Researcher: The surface this minibinder covers, on a bacterial SDR family NAD(P)-dependent oxidoreductase, consists of the target's first strand and the helices on either side.

The target sequence is: MLINNAGITGARGSIHKVDIAEARKLLDVNFFGVWHGCAVFSARMIEQGTQAAIYNLGSENSLFVAVPKSVAYVASKHAVFGLSESLRNDLPDFIHVGTIFPGYVDTPLTAQAEGGMNADDFAEIVKRQVKNGETYNSLP

The starting binder, 66 residues long, is: MEVGEEGNSVYLRDEDGVEIAVNKGSPDPSQEDITLKVFEAFAEVYDIDEKDVELLKEAIRRFFRQ

Here is the predicted structure of the unmutated complex.
Amino acid sequence: MLINNAGITGARGSIHKVDIAEARKLLDVNFFGVWHGCAVFSARMIEQGTQAAIYNLGSENSLFVAVPKSVAYVASKHAVFGLSESLRNDLPDFIHVGTIFPGYVDTPLTAQAEGGMNADDFAEIVKRQVKNGETYNSLP
Amino acid sequence: MEVGEEGNSVYLRDEDGVEIAVNKGSPDPSQEDITLKVFEAFAEVYDIDEKDVELLKEAIRRFFRQ
């Protein structure tokens, strides 16, 4: 099983004021970091040929805009969801691909911004979603 | 099981292949705690042997301290 727990914040501000180099670095981590993990380990899973799973840690910002002035971050999380859905279509059926939205049930104030959800609460939500098979749905 | 590293991922493997891998995407030290806690959540759901859990947790800690 592969767990893609990649994510940084940054590149905050109005789109015309954000340093594009900072925005590119954020995408390299949040999106291409996940891409690289999927590429490497999906190749190994295909060679192994046994039941496998890929879990991508998304965010409420994969489906909504939950933080203001964070265009690169929000775009990166939407891109991770798009990557996950494409892999679900393309990979062999024995490789499960799931996206987890840990902050989706909680208010935007509990997002990974300053004063956001602590690691224990985040992990507990992840555990519940994995245990319940809710790996690519927004929670009610 | 044995610990391996690939890019920004650490993994456990045996003779049958890779059993579990954790990709942190970045060596940012601020991500260590959440990465460990997320891994622990998956380890609990999948009933991963505690010896193997501790091996991979130590590998995660070392990866963030490089």

How do they meet?

Modeller: The binder's third strand pairs with the target's first, while its sheet and first helix lie against the flanking helices. All structures and mutation effects here are inferred from computer predictions, not measured.

Researcher: The first candidate combines Gly7Leu in a binder loop with Asn23Tyr in the third strand. What happens?

Modeller: Binding is predicted to weaken greatly. Gly7 only grazes target His36, but Asn23 pairs backbones with target Ile3 and Asn5 and hydrogen-bonds to Asn4 and the Gly33 backbone. Tyrosine may be too large for that polar niche, though the candidate has no reliable placement and either mutation could be responsible.

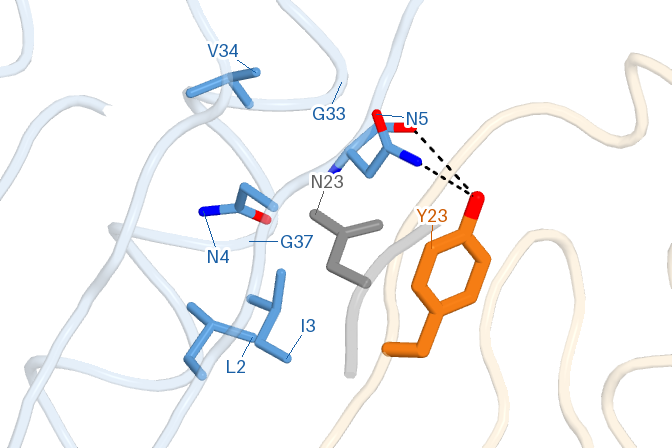
Asn23Tyr near target Asn4 and Gly33, with the old side chain gray, the new one orange and target residues blue. The close-ups each come from a single predicted structure, whose polar contacts are dashed; the text counts only contacts that most of the models share.

Researcher: What about Ala21Val in the third strand, with Asp33Ser in the first helix?

Modeller: The modelled interaction gets weaker. Ala21 bonds to the backbone of target Met1 and Ile3 and nestles against Leu2 and Phe41, whereas Asp33 hardly reaches target Ala119. A branched valine might crowd the paired strands, but the new contacts are uncertain.

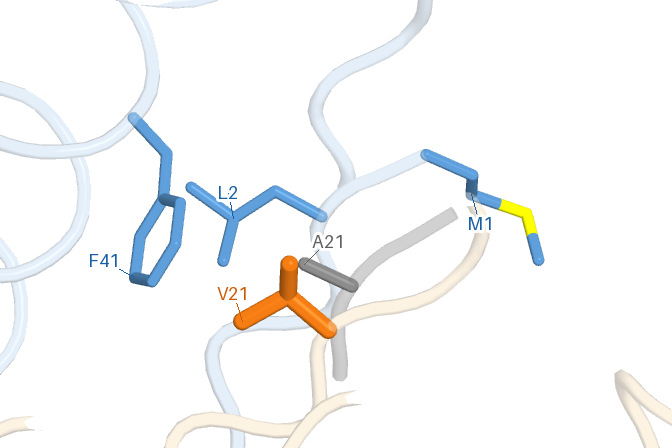
Ala21Val beside target Met1, Leu2 and Phe41.

Researcher: And Val22Lys in the third strand, with Phe42Trp in the helix?

Modeller: They are predicted to diminish binding sharply. Val22 just brushes target Ile3, while Phe42 sits among target Met1, Ile3, Tyr55, Ile100, Val126 and Val130. No dependable arrangement emerges. Tryptophan could overfill this hydrophobic pocket, or lysine could bring charge too close.

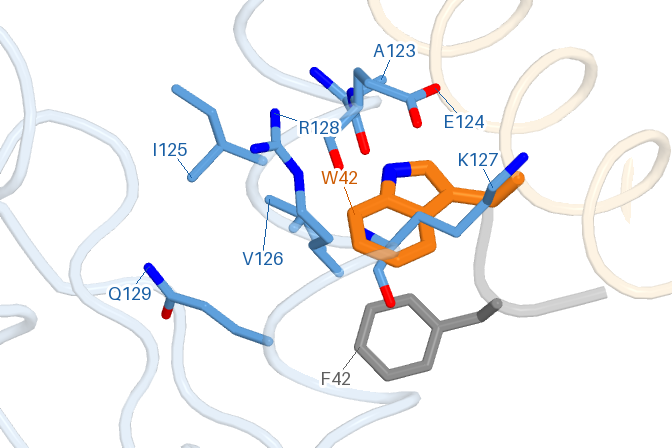
Phe42Trp laid onto the earlier design's pose, near target Ala123, Val126 and Lys127.

Researcher: How does Ser26Lys in a loop fare with Val45Ile in the helix?

Modeller: That pair is predicted to weaken binding. Ser26 rests on target Val29, and Val45 on target Lys127, Val130 and Lys131. Both replacements are larger and may not fit, although the binder's position becomes too uncertain to tell.

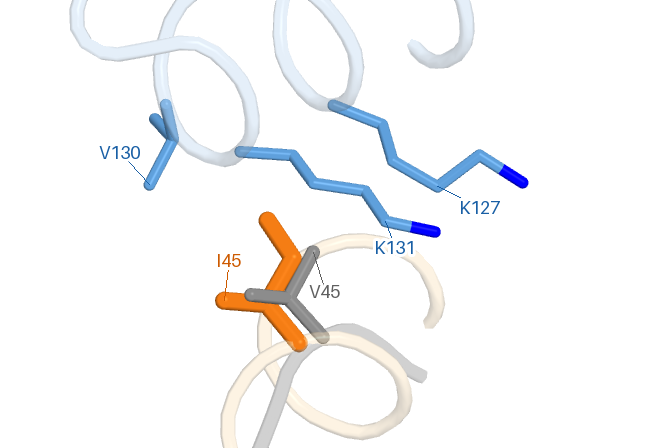
Val45Ile beside target Lys127, Val130 and Lys131.

Researcher: Suppose the helix takes Tyr46Glu and the following loop Asp49Ser.

Modeller: Predicted binding is about the same, so the starting design stays. Tyr46 touches target Met1 and Tyr55, hydrogen-bonding to the latter. Glutamate keeps only Met1, and binder Phe42 loses target Ile100. Position 49 makes no lasting contact either way. The tyrosine's hydrogen bond therefore seems dispensable.

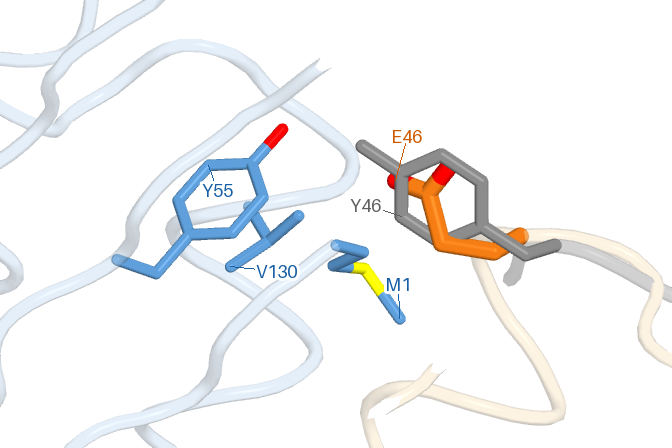
Tyr46Glu near target Met1, Tyr55 and Val130.

Researcher: What comes of Ser26Met in the loop with Glu44Arg in the helix?

Modeller: The modelled interaction weakens, and the binder cannot be placed with confidence. Arginine puts a positive charge where Glu44 forms a salt bridge with target Lys127, and methionine adds bulk where serine meets target Val29. Repulsion or crowding could explain it.

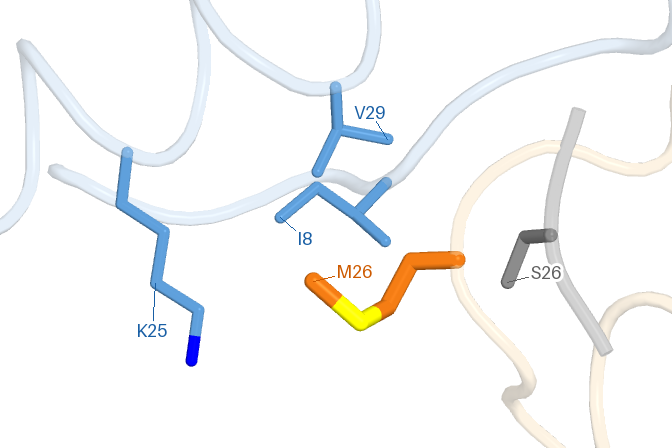
Ser26Met near target Ile8, Lys25 and Val29.

Researcher: And Asp16Lys in a loop, with Val18Glu in the third strand?

Modeller: These are predicted to boost binding, and both carry forward in the best design so far. The old residues scarcely reach target Gln48. Now Lys16 makes a backbone hydrogen bond with it, and Glu18 hydrogen-bonds to target Thr50. A carboxylate plausibly suits this polar edge better than valine, though neither mutation can be credited alone.

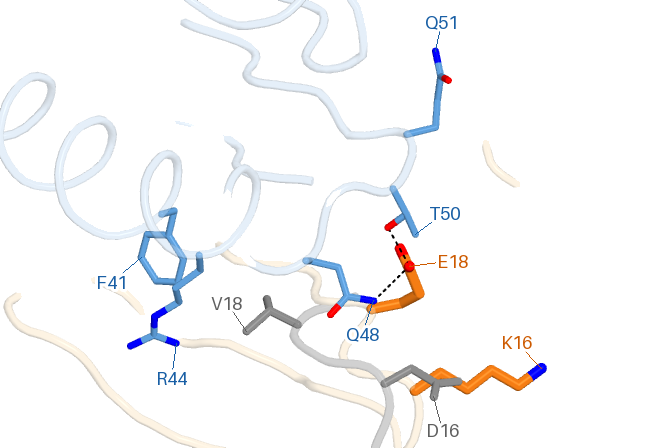
Val18Glu and Asp16Lys near target Gln48, Thr50 and Gln51.

Researcher: From that design, what do Gln31Arg and Thr35Val in the helix do?

Modeller: The modelled interaction gets much weaker. Gln31 skims target Gly7, and Thr35 hydrogen-bonds to target Asn5. Arginine adds length and charge, while valine removes the hydroxyl. With no trustworthy structure for this candidate, the contacts cannot say which matters.

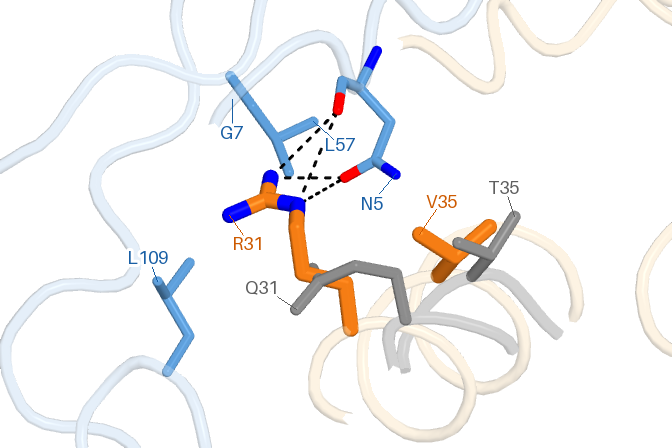
Gln31Arg and Thr35Val near target Asn5, Gly7, Leu57 and Leu109.

Researcher: What about Ala21Phe in the strand with Phe42Tyr in the helix?

Modeller: Binding is predicted to diminish greatly, with no clear docking position. Phenylalanine puts a ring where a methyl fits against target Leu2 and Phe41, and tyrosine brings a hydroxyl to the greasy pocket around target Ile3 and Val126. Either crowding or burying a polar group could be costly.

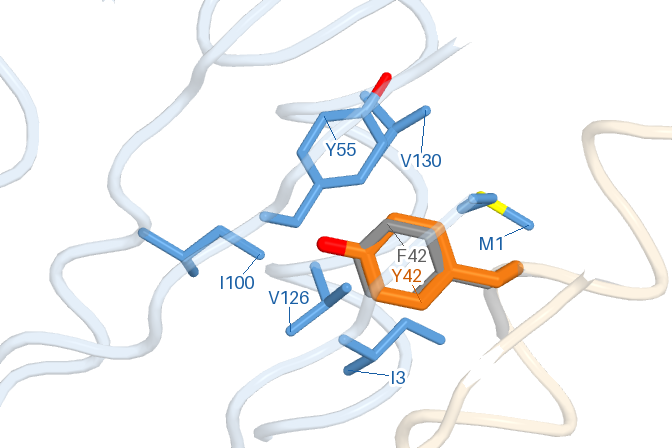
Phe42Tyr among target Ile3, Tyr55, Ile100 and Val126.

Researcher: Take Gly7Ser in its loop and Glu18Tyr in the third strand.

Modeller: Together they are predicted to weaken binding. Serine, like glycine, only grazes target His36. Tyr18 loses glutamate's hydrogen bond to target Thr50 and finds no steady replacement, which makes it the likelier cause.

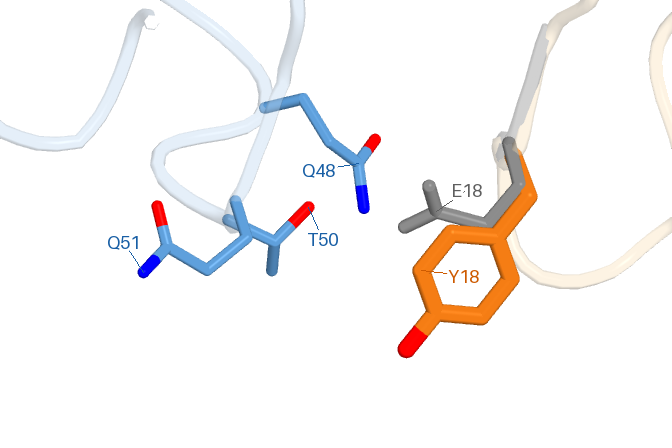
Glu18Tyr near target Gln48, Thr50 and Gln51.

Researcher: How about Asn23His in the strand with Phe42Trp in the helix?

Modeller: A far weaker modelled interaction results, and its geometry is unresolved. Histidine can form hydrogen bonds, but its ring may not reproduce asparagine's to target Asn4 and Gly33. Tryptophan again asks for more room in the pocket by target Tyr55.

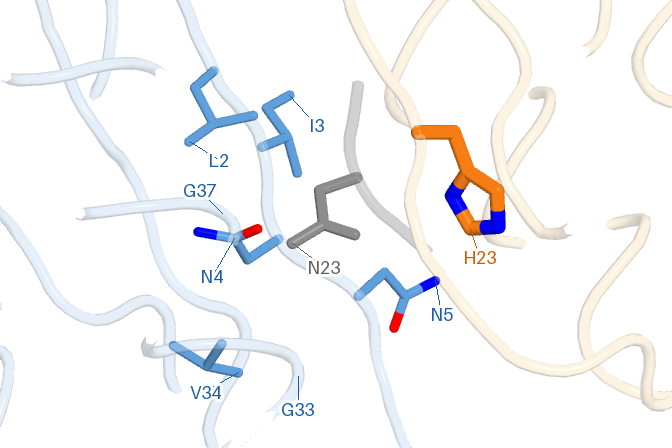
Asn23His beside target Ile3, Asn4, Asn5 and Gly33.

Researcher: And Lys24Ala, in the loop after the third strand, with Thr35Val in the helix?

Modeller: This candidate is predicted to strengthen binding greatly and becomes the best design so far. Lys24 hydrogen-bonds to the backbone of target Asn5, and Thr35 also bonds to that residue. Their replacements only brush it, with Ala24 skimming target Ala6 too, and binder Phe42 loses target Met1. These contacts don't explain the gain. Since Thr35Val also appears with Gln31Arg, either arginine causes that earlier setback or Lys24Ala offsets a cost of valine.

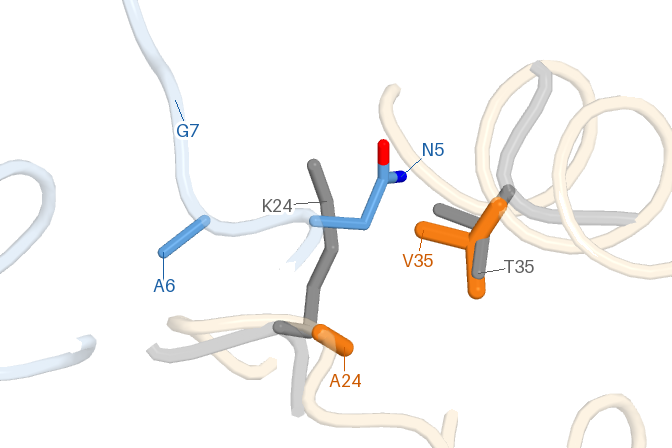
Lys24Ala and Thr35Val near target Asn5, Ala6 and Gly7.

Researcher: With those kept, what follows from Glu6Val in the first strand and Ile34Leu in the helix?

Modeller: Predicted binding hardly changes, and neither is retained. Val6 gives up the salt bridge to target Arg44 but keeps Val40 and adds Phe41, perhaps an even trade. Leu34 covers target Ala119 and Phe122 as isoleucine does. Elsewhere, target Asn5 gains contact with binder Asn23 and Val35 but loses Val38, and binder Ser26 leaves target Val29.

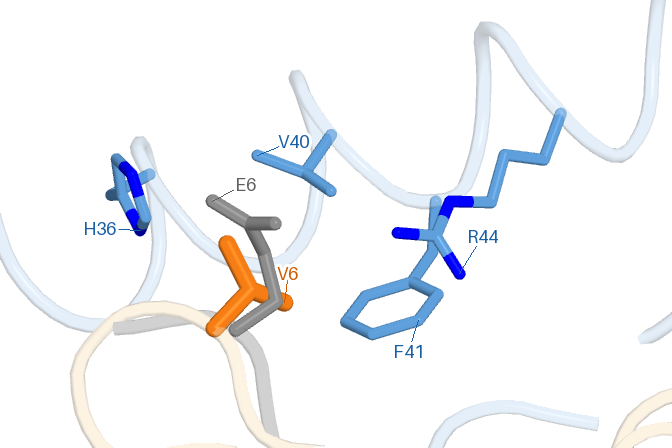
Glu6Val near target Val40, Phe41 and Arg44.

Researcher: What of Glu18Asn and Glu19Ala, neighbours in the third strand?

Modeller: They are predicted to diminish binding. The shorter Asn18 loses the hydrogen bond to target Thr50 and only skims Gln48. Ala19 keeps its backbone pairing with target Met1 but gives up glutamate's contact with Phe41 and salt bridge to Arg44. Reach and negative charge probably help along this stretch.

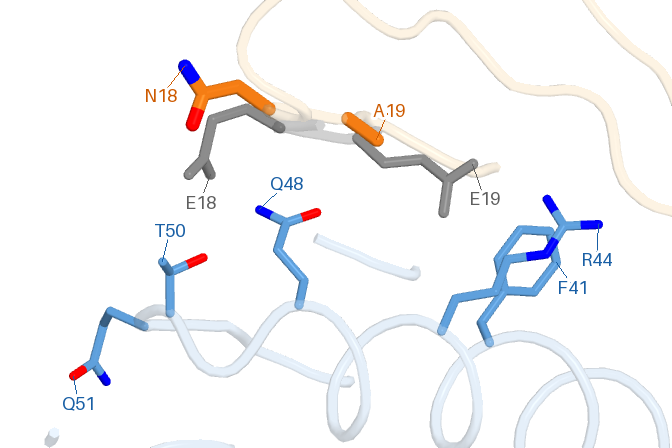
Glu19Ala and Glu18Asn near target Phe41, Arg44, Gln48 and Thr50.

Researcher: And Glu5Gln in the first strand, with Tyr11Trp in the second?

Modeller: The modelled interaction stays about level, so the best design so far stands. Position 5 has no steady target partner before or after. Trp11 lies against target Phe41 and Arg44 just as tyrosine does, suggesting either aromatic face serves.

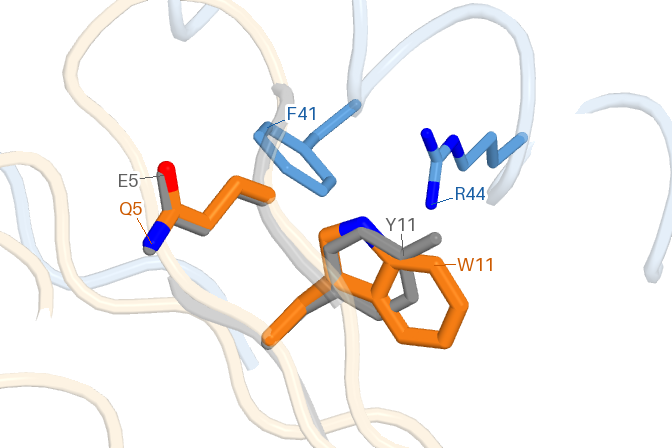
Tyr11Trp and Glu5Gln with target Phe41 and Arg44.

Researcher: What if Tyr11Gln comes with Ile20Tyr in the third strand?

Modeller: Binding is predicted to weaken. Gln11 retains target Phe41 but loses Arg44. Tyr20 settles against target Met1, which isoleucine only grazes, and binder Phe42 regains that contact too. However, binder Lys16 and Glu18 lose their hydrogen bonds to target Gln48 and Thr50. Either mutation may shift this edge of the sheet.

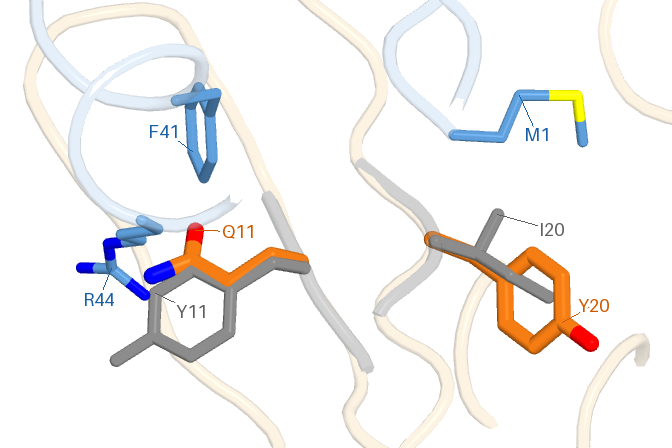
Tyr11Gln and Ile20Tyr near target Met1, Phe41 and Arg44.

Researcher: How do Ala21Trp in the strand and Val45Gln in the helix fare?

Modeller: The modelled interaction becomes much weaker, without a credible bound arrangement. Tryptophan probably cannot fit alanine's space by target Leu2 and Phe41, consistent with the valine and phenylalanine candidates. Glutamine also puts a polar group where valine meets target Val130, so the blame may be shared.

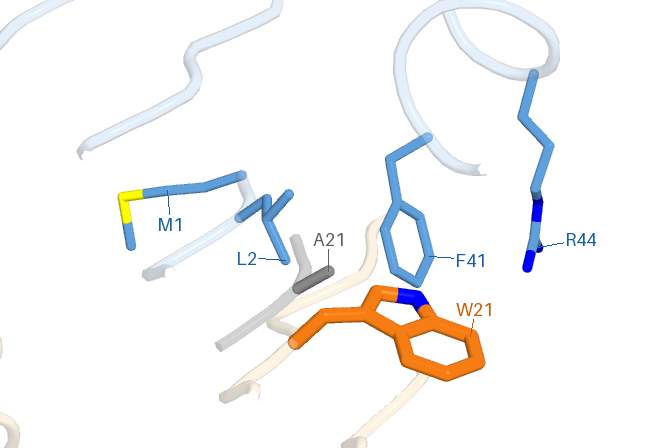
Ala21Trp near target Met1, Leu2, Phe41 and Arg44.

Researcher: Consider Ala24Gly in the loop with Val38Ala in the helix.

Modeller: These mutations are predicted to diminish binding. Position 24 still just brushes target Asn5 and Ala6, while Ala38 keeps target Phe122 but loses Asn5. Binder Val35 and Ala41 pick up target Asn5 and Val126 respectively, and binder Lys37 sits less snugly against target Asp120. Alanine may leave a gap under the helix, or glycine may loosen the loop.

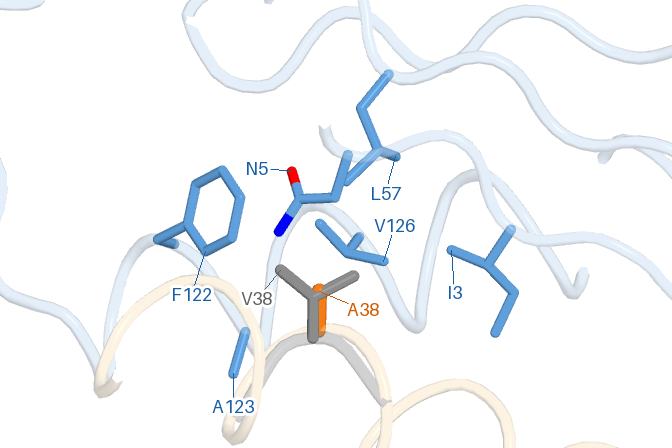
Val38Ala near target Ile3, Asn5, Phe122 and Val126.

Researcher: And Glu19Gln with Asn23His, both in the third strand?

Modeller: They are predicted to weaken binding severely. Glutamine lacks the charge for the salt bridge to target Arg44, and histidine may again disturb the hydrogen bonds to target Asn4 and Gly33. This is inferred from the old contacts, since the new placement is unreliable.

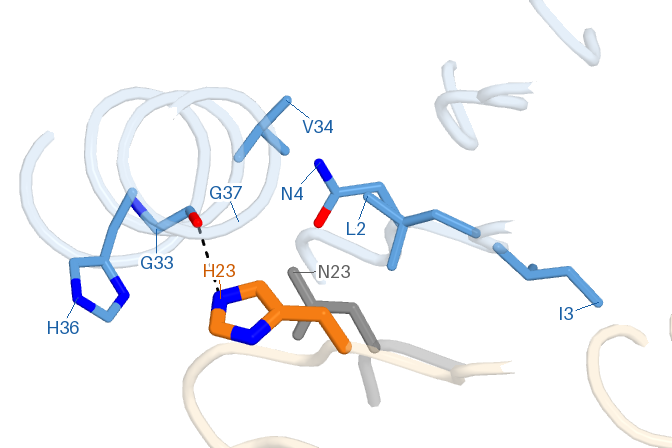
Asn23His near target Ile3, Asn4, Gly33 and His36.

Researcher: Which design is best overall?

Modeller: The one carrying Asp16Lys, Val18Glu, Lys24Ala and Thr35Val. It is predicted to bind far more strongly than the start, with a confidently modelled interface.

Its sequence is: MEVGEEGNSVYLRDEKGEEIAVNAGSPDPSQEDIVLKVFEAFAEVYDIDEKDVELLKEAIRRFFRQ

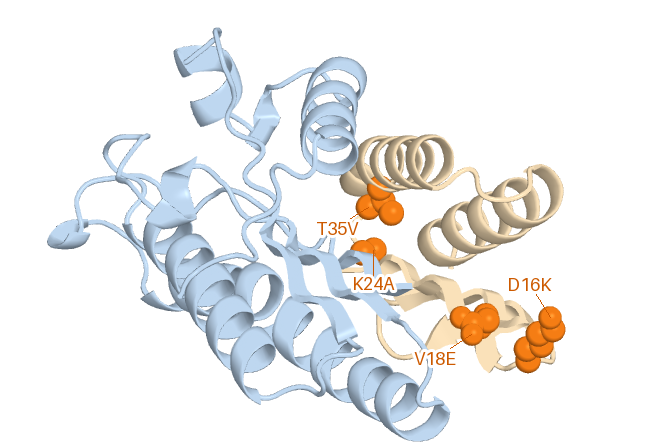
The whole final complex, with the target pale blue, the binder pale orange and side chains that differ from the start as orange spheres.

Researcher: So what does this target want from a binder?

Modeller: The predictions favor a strand paired with the target backbone from Met1 to Asn5, carrying a small alanine at binder position 21 and a hydrogen-bonding asparagine at 23. They favor glutamates at 18 and 19, facing target Thr50 and Arg44, with Lys16 in the adjoining binder loop and an aromatic residue at 11 over target Phe41 and Arg44.

On the binder helix, they favor Phe42 in the hydrophobic pocket, flanked by Val38 and Val45, while Lys37 and Glu44 complement target Asp120 and Lys127. Near target Asn5, the nonpolar combination of binder Ala24 and Val35 is preferred despite its lost hydrogen bonds. Binder positions 5, 6, 34, 46 and 49 tolerate the substitutions seen here.

Because the mutations come in pairs, each single-position preference is an inference. With that caution, the predictions favor avoiding extra bulk at binder positions 21, 23, 26 and 42, shrinking 38, or removing the negative charges at 18, 19 and 44.